A glutamine on the face of a helix sits in the middle of the site that a nanobody is modelled to occupy on the phosphocarrier protein HPr from Mycoplasmataceae. Its amide can both donate and accept hydrogen bonds, while its short carbon stem offers a surface for packing. All structures and binding effects described here come from computation, and none has been measured.

The target sequence is: MKKINVTIIDPVGLHARPASVVVQAANEFESDITIKNGSHEGNLKSIMNVMAMQISEGTNIDIIANGSDEEKAIEKLNEVLKTNKLI

The starting nanobody is: QVQLVESGGGLVQAGGSLRLSCAASGRTAGIAAMGWFRQAPGKEREFVAAISTSDGSTYYADSVKGRFTISRDNAKNTVYLQMNSLKPEDTAVYYCAALFAEGLDVSDVEFYLYWGQGTQVTVSS

Co-folded model of the target and the binder:
């Protein structure tokens, strides 16, 4: 299991376009990948789950990968989040 | 990670037919849809057709409906575009693309993050 904790800095939050990039990146990996926002958590591989979480600017989230490629998954997701200025 | 390779392009007379292939290789398990887009000189890349890998649903641009058919080889991540009744207006570079999430608009070029190199289709009058 590998985990990162980050804070969303995009003024609109994790909205549809950047959410789709993050979700598609997650789907490249075999690991189970979870996004947590306090008491809410969901599958980071599902665009519907991520949009339903309504993640806004300033939200602190955990991204948790569990599987054979968990380290590469976390590394890629951190890169994608930074590249898209979400963190 | 994922590689898309198109083949089957070429020169054909108007009214003729061509069949394009796109083979996906590498990390393909997460592919939710595969699509064909085309770009004519001086134009933006436009949607042609797509197929969902989960339920086999097919989608077509209005300009190709009834003439083009997209299909998928269930045993391999390979899609085909059968192009019949070709017109000079179909002349373009045809690109294969892949989507890695369900629930996205399969006709929207901006959601596709994975692209092939393209194959030229030229339809002479």
């Amino acid at each position: 299991m590998k985990k990162i904790n980050v804070t969303i800095i995009d003024p609109v939050g994790l909205h549809a376009r950047p959410a789709s990039v993050v979700v598609q990146a997650a789907n490249e990996f075999e690991s189970d990948i979870t996004i947590k926002n306090g008491s809410h958590e969901g599958n980071l591989k599902s665009i519907m789950n991520v949009m339903a979480m309504q993640i806004s600017e300033g939200t602190n989230i955990d991204i948790i990968a569990n599987g054979s490629d968990e380290e590469k998954a976390i590394e890629k997701l951190n890169e994608v989040l930074k590249t898209n200025k979400l963190i | 990670q994922v590689q898309l390779v198109e083949s089957g392009g070429g020169l054909v007379q108007a009214g003729g037919s061509l069949r394009l292939s796109c083979a996906a290789s590498g990390r393909t398990a997460g592919i939710a849809a595969m699509g064909w887009f085309r770009q004519a000189p001086g134009k933006e890349r436009e949607f042609v057709a797509a197929i969902s890998t989960s339920d086999g649903s097919t989608y077509y641009a209005d300009s190709v409906k009834g003439r083009f058919t997209i299909s998928r080889d269930n045993a391999k991540n390979t899609v085909y575009l059968q192009m019949n009744s070709l017109k000079p207006e179909d002349t373009a570079v045809y690109y294969c693309a892949a989507l890695f999430a369900e629930g996205l608009d399969v006709s929207d070029v901006e959601f596709y993050l994975y692209w092939g190199q393209g194959t030229q289709v030229t339809v002479s009058s």

Residues are numbered sequentially along each chain, with no antibody numbering scheme. The glutamine is the target's Q24, and the binder's CDR3 gathers around it. Binder F100 packs against target Q24 and N27, with backbone hydrogen bonds to both. Binder F111 makes a backbone hydrogen bond to Q24 and rests on target S20. Binder L104 covers target S20 and Q24, and binder L113 covers V21 and Q24. Farther along, binder Y114 hydrogen-bonds to target E28, and R27 of CDR1 lies against target F29. Each variant is made from, and compared with, the reference, meaning the best design so far. All mutations are in the binder.

For the F100N+A101I+F111Y variant, predicted affinity falls far below that of the starting design. No reliable pose emerges, so only the old contacts can guide interpretation. Asparagine removes the ring that covers target Q24 and N27, and isoleucine adds branched bulk where alanine just grazes target V23, Q24 and N27. Either could disturb the loop, but their effects cannot be separated from that of the tyrosine.

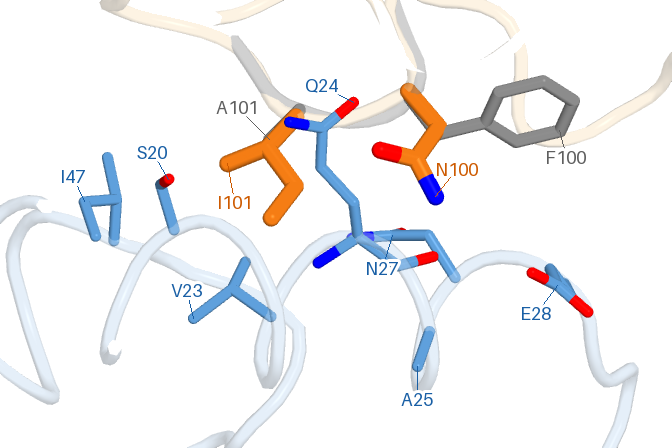
F100N and A101I are laid onto the earlier pose near target V23, Q24 and N27, with old side chains gray, new ones orange and target residues blue. Only one of the repeated predictions is pictured each time, with dashes for its possible hydrogen bonds; some don't hold up in repeat predictions, and the text doesn't count them.

According to the prediction, the F111Y variant binds better than the reference. Tyrosine keeps the packing on target S20 and the backbone hydrogen bond to Q24, so the contacts do not explain the gain. Its hydroxyl may simply suit these polar surroundings. The preceding loss therefore seems to involve position 100, position 101 or both. F111Y is carried forward.

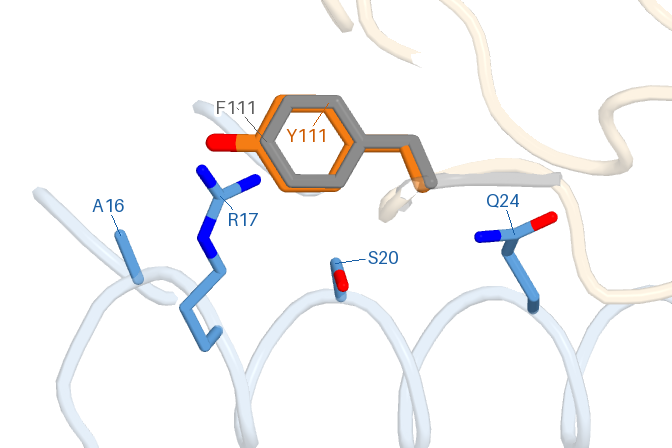
F111Y is shown with target A16, R17, S20 and Q24.

Versus the reference, R27K+G30K+F100M is predicted to bind better. In the reference, binder R27 hydrogen-bonds to the backbone of target E28, packs on F29 and forms a salt bridge with D69. Lysine keeps only the hydrogen bond and packs on E28 instead. Binder G30 scarcely reaches target N27, whereas K30 lies along E28 and forms a salt bridge with target E30. M100 retains the backbone hydrogen bond to Q24, gives up N27, and packs on Q24 and E28. The binder's Q1 also gains a backbone hydrogen bond to E28, and its A101 settles against Q24.

The interface thus draws in around target E28. Lysine is a plausible partner for this acidic patch, with a carbon chain for packing and a positive tip, though no single mutation can be credited. All three join the reference.

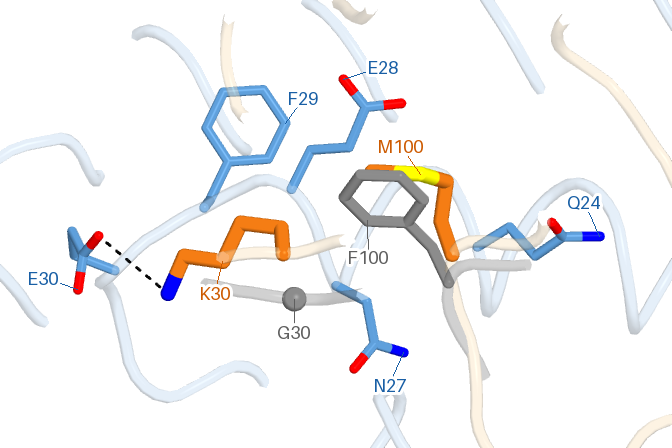
F100M and G30K are shown with target Q24, N27, E28, F29 and E30.

In the T28A variant, the modelled interaction with the target is strengthened. Neither threonine nor alanine at this CDR1 position makes a lasting contact with HPr. An effect on the loop carrying binder K27 and K30 is possible, but the contacts offer no evidence for it. T28A is kept.

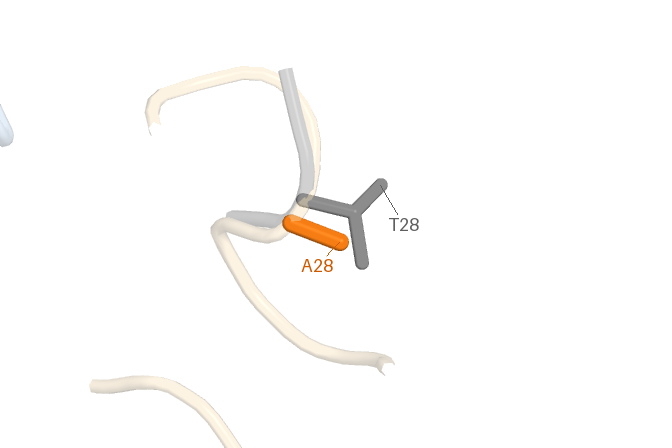
T28A is shown, with no target residue close enough to draw.

The binder with K27F+M100I+A101P is predicted to underperform the reference by a wide margin. It has no dependable pose. Phenylalanine removes a positive charge and a side-chain hydrogen-bond donor beside target E28. Isoleucine puts a branch next to the backbone that bonds to Q24, and proline restricts the backbone at the following position, where alanine packs on Q24. Any of these could be responsible.

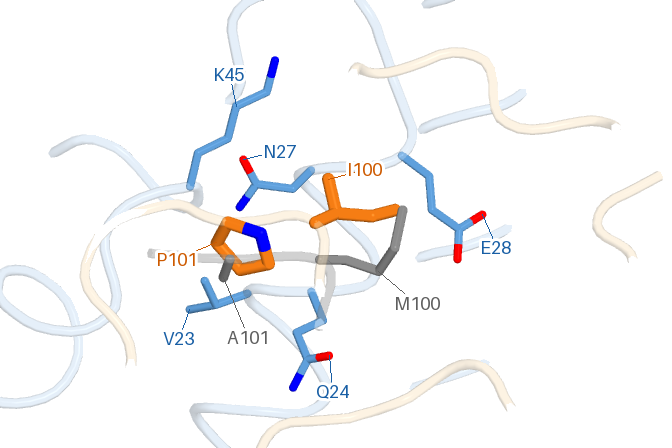
A101P and M100I are shown with target V23, Q24, N27 and E28.

The likely effect of L99N+Y111F+L113Y is that binding gets much weaker. Binder N99, like the leucine before it, only brushes target Q24. F111 keeps the contacts with S20 and Q24 and adds packing on target R17, as does binder E110. Y113 still touches target V21 but loses Q24, suggesting that the larger ring fits poorly where leucine spans both. The variant also reverses a favorable mutation and makes position 99 polar, so the cause may be shared. The added contacts with R17 evidently do not compensate.

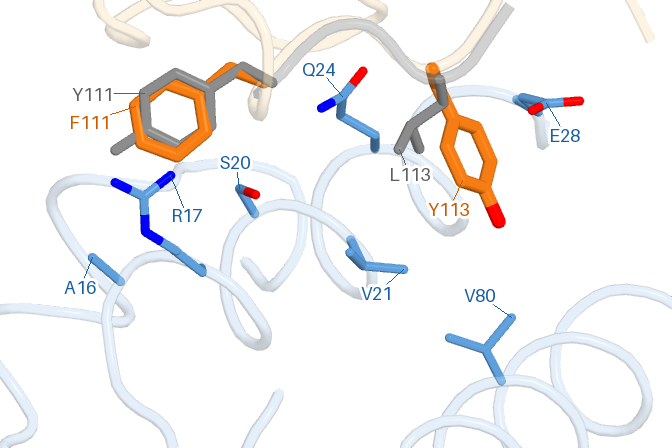
Y111F and L113Y are shown with target R17, S20, V21 and Q24.

For the L99G+A101N+L113F variant, computed affinity drops sharply. The binder can no longer be placed with confidence. Glycine strips away the side chain at 99 and may loosen CDR3, asparagine enlarges the small residue lying against target Q24, and an aromatic ring again replaces the leucine over target V21 and Q24. Their separate contributions are unknown.

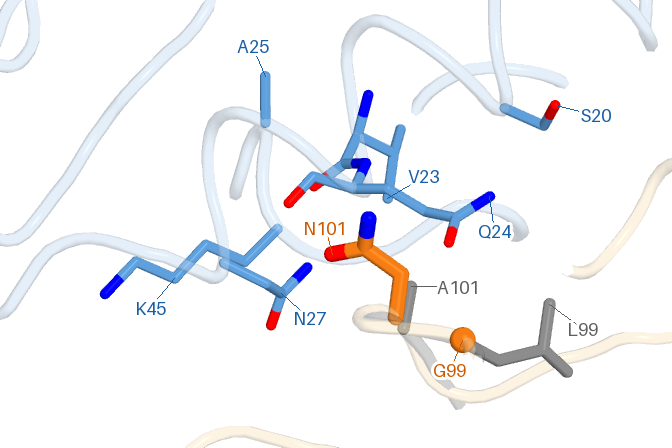
A101N and L99G are laid onto the earlier pose near target V23, Q24 and N27.

The prediction has K30D+L113I+Y114W binding far worse than the reference. No convincing pose is found. Aspartate replaces the salt-bridge partner of target E30 with a negative charge, which E28 and E30 would be expected to repel. Isoleucine reshapes the contact with target V21 and Q24, and tryptophan lacks the tyrosine hydroxyl available to E28. Charge reversal is an appealing explanation, but it is not tested alone.

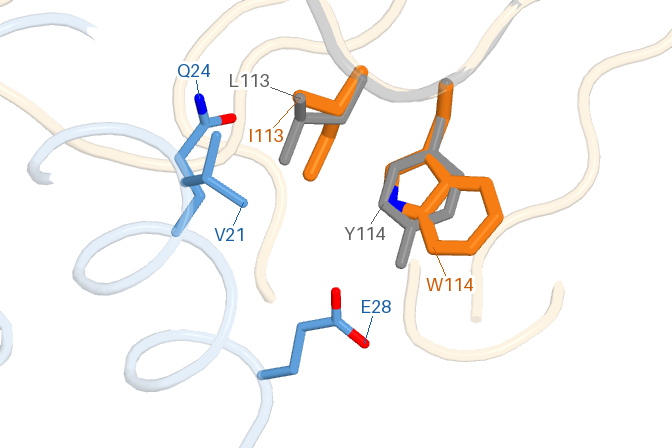
L113I and Y114W are laid onto the earlier pose beside target V21, Q24 and E28.

Against the reference, S107T is expected to bind about equally well. This CDR3 position has no persistent contact with the target as either serine or threonine, and the extra methyl group appears to matter little. The reference keeps serine.

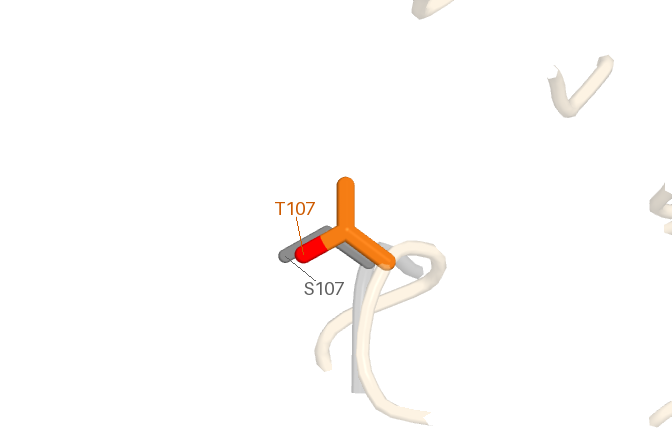
S107T is shown, with no target residue within drawing range.

In the L99Q+G103A+Y114W variant, the predicted interaction is greatly weakened. The pose is too uncertain to read new contacts from. In the reference, binder L99 and G103 only skim target Q24 and I47, respectively, so changes there might act through the shape of the loop. Y114 both packs on and hydrogen-bonds to target E28, an arrangement that tryptophan may not reproduce. Both variants containing Y114W fare badly, though each carries other mutations.

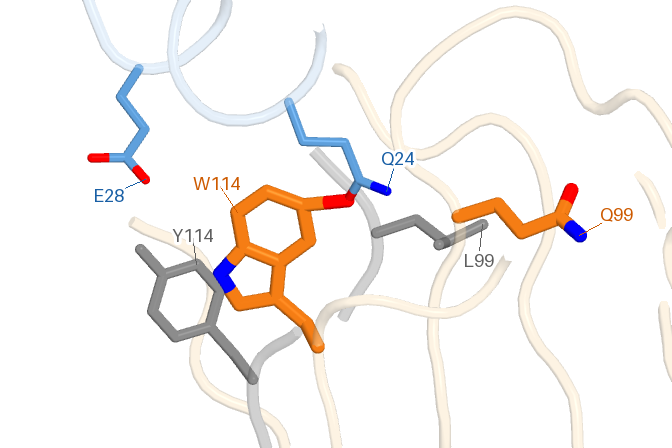
Y114W and L99Q are shown with target Q24 and E28.

The binder with L99F falls far short of the reference in the prediction. This mutation alone is enough to leave it without a credible pose, even though leucine hardly touches target Q24. A reasonable inference is that residue 99 supports the conformation of CDR3 and that a rigid ring does not fit there. The earlier asparagine, glycine and glutamine replacements may have disturbed the same support.

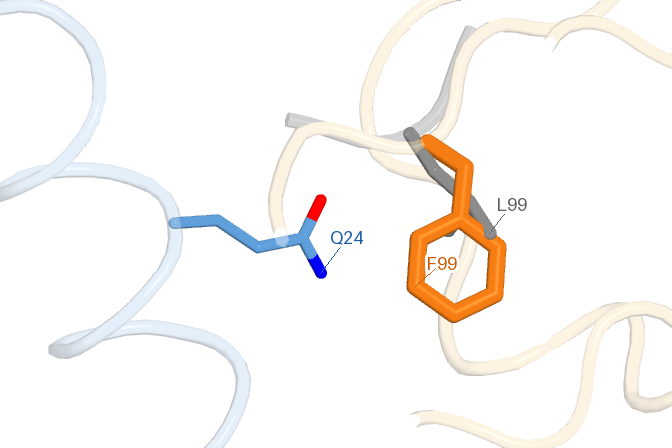
L99F is shown beside target Q24.

The expected effect of T53R+L99I+G103D is that binding gets stronger. Position 53, in CDR2, makes no steady contact with the target before or after. I99 remains at the fringe of target Q24 and, unlike the other replacements there, preserves leucine's size and aliphatic character. Where G103 only skims target I47, D103 packs against M48, presumably through its carbon atoms. Binder E110 also gains packing on target R17. This wider footprint may account for the improvement, but the credit belongs to the set. All three mutations enter the reference.

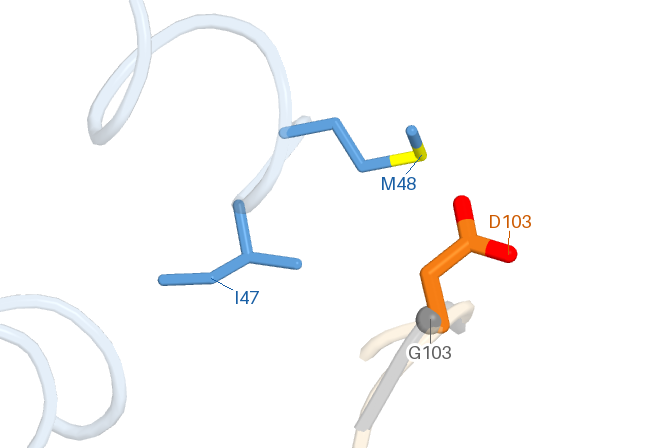
G103D is shown with target I47 and M48.

For the K30R+M100L+S107T variant, predicted affinity falls. Binder R30 packs on target E28 and E30 and hydrogen-bonds to the backbone of F29, but it loses the salt bridge with E30 and approaches the like charge of target K45. L100 keeps methionine's contacts and adds packing on target N27, while T107 stays clear of the target. The binder's Q1 loses its bond to E28, and its A101 no longer packs on Q24. Preserving a charge, as at position 30, does not guarantee preserving its pairing.

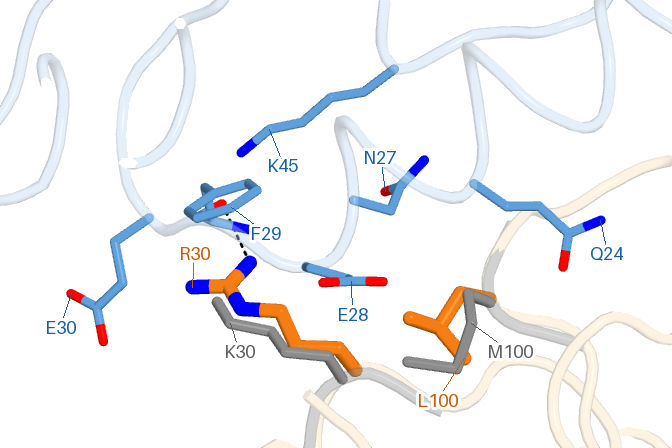
K30R and M100L are shown with target Q24, N27, E28, E30 and K45.

According to the prediction, the L104W variant binds much worse than the reference. Binder L104 at this stage packs on target S20, Q24 and I47. Tryptophan retains S20 and I47 but loses Q24. The disturbance spreads: binder A101 loses its packing on Q24, D103 on M48, and E110 on R17. The indole is probably too large for the space leucine fills and displaces the surrounding loop.

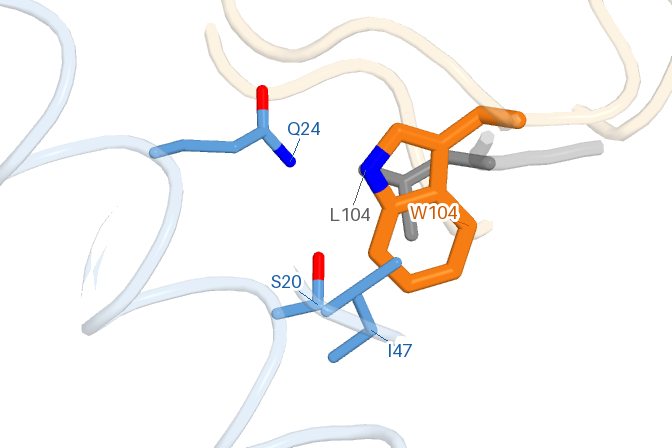
L104W is shown with target S20, Q24 and I47.

Versus the reference, M100L is computed to bind worse. Leucine preserves the backbone hydrogen bond to target Q24 and the packing on Q24 and E28. The losses lie elsewhere, as binder Q1 and K27 give up their hydrogen bonds to E28 and A101 comes away from Q24. Methionine's unbranched, flexible chain may let these neighbors settle more closely. This mutation could explain at least part of the decline in K30R+M100L+S107T, leaving the effect of the arginine unresolved.

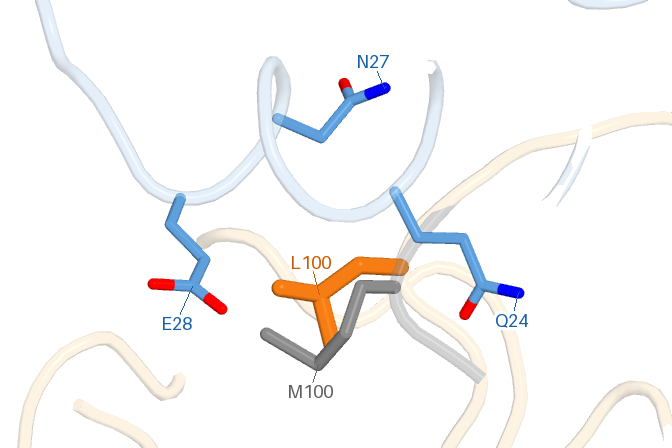
M100L is shown with target Q24, N27 and E28.

In the Y111E variant, the modelled interaction is about preserved. Glutamate keeps the backbone hydrogen bond to target Q24 and exchanges the ring's packing for a hydrogen bond to S20 and a salt bridge with R17. Binder L104 loses its packing on S20. The gains and losses appear to cancel, perhaps partly because a charged group pays a price for shedding water. Tyrosine stays in the reference.

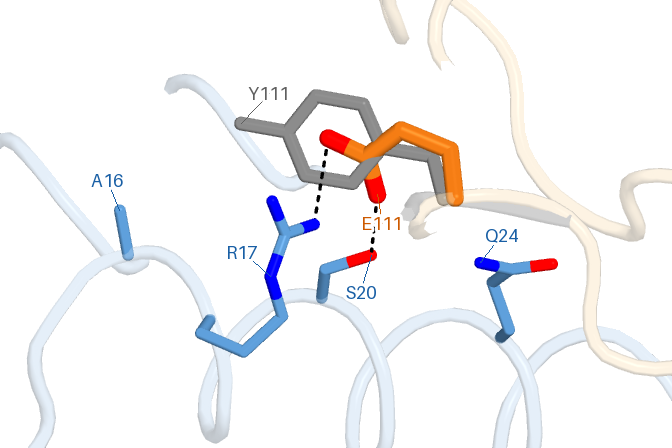
Y111E is shown with target A16, R17, S20 and Q24.

The binder with E110G is predicted roughly to match the reference. Glycine all but gives up the packing on target R17, while neighboring binder Y111 takes up contact with that arginine. The glutamate side chain therefore seems dispensable, possibly because its neighbor can stand in. The mutation is not adopted.

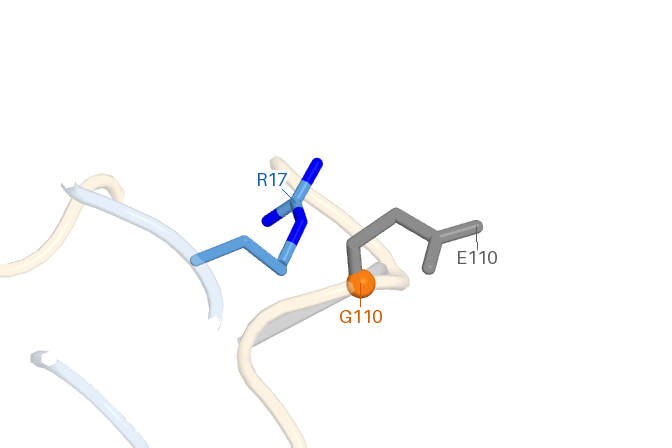
E110G is shown beside target R17.

The best design overall carries R27K+T28A+G30K+T53R+L99I+F100M+G103D+F111Y. It is predicted to bind far better than the starting nanobody, and its interface is modelled with confidence.

Its sequence is: QVQLVESGGGLVQAGGSLRLSCAASGKAAKIAAMGWFRQAPGKEREFVAAISRSDGSTYYADSVKGRFTISRDNAKNTVYLQMNSLKPEDTAVYYCAAIMAEDLDVSDVEYYLYWGQGTQVTVSS

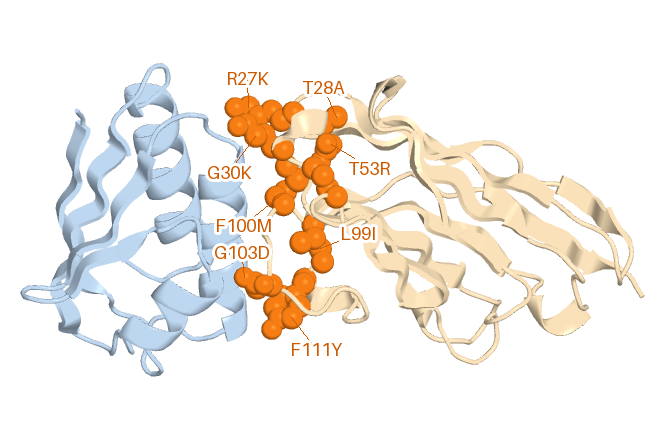
The final complex is shown with the target pale blue, the binder pale orange and the side chains that differ from the start as orange spheres.

The predictions favor a binder that encloses target Q24 with backbone hydrogen bonds from positions 100 and 111 and with modestly sized nonpolar side chains. Methionine is preferred to leucine at 100, and leucine to tryptophan at 104. Alanine at 101 and leucine at 113 are the safest choices, although their replacements appear only in combinations. Behind these contacts, position 99 seems to need leucine or isoleucine. Near target S20 and R17, position 111 does well with a polar group, whether tyrosine or glutamate, while 107 and 110 tolerate the changes tried.

At the acidic end of the site, the favored arrangement places binder K27 and Y114 against target E28 and pairs binder K30 with target E30. On another flank, binder D103 reaches target M48. The predictions argue most directly against aromatic bulk at 99 and 104 and against leucine at 100. More tentatively, they discourage larger or constraining residues at 101, rings at 113, tryptophan at 114, and a negative charge facing the target's E28 and E30.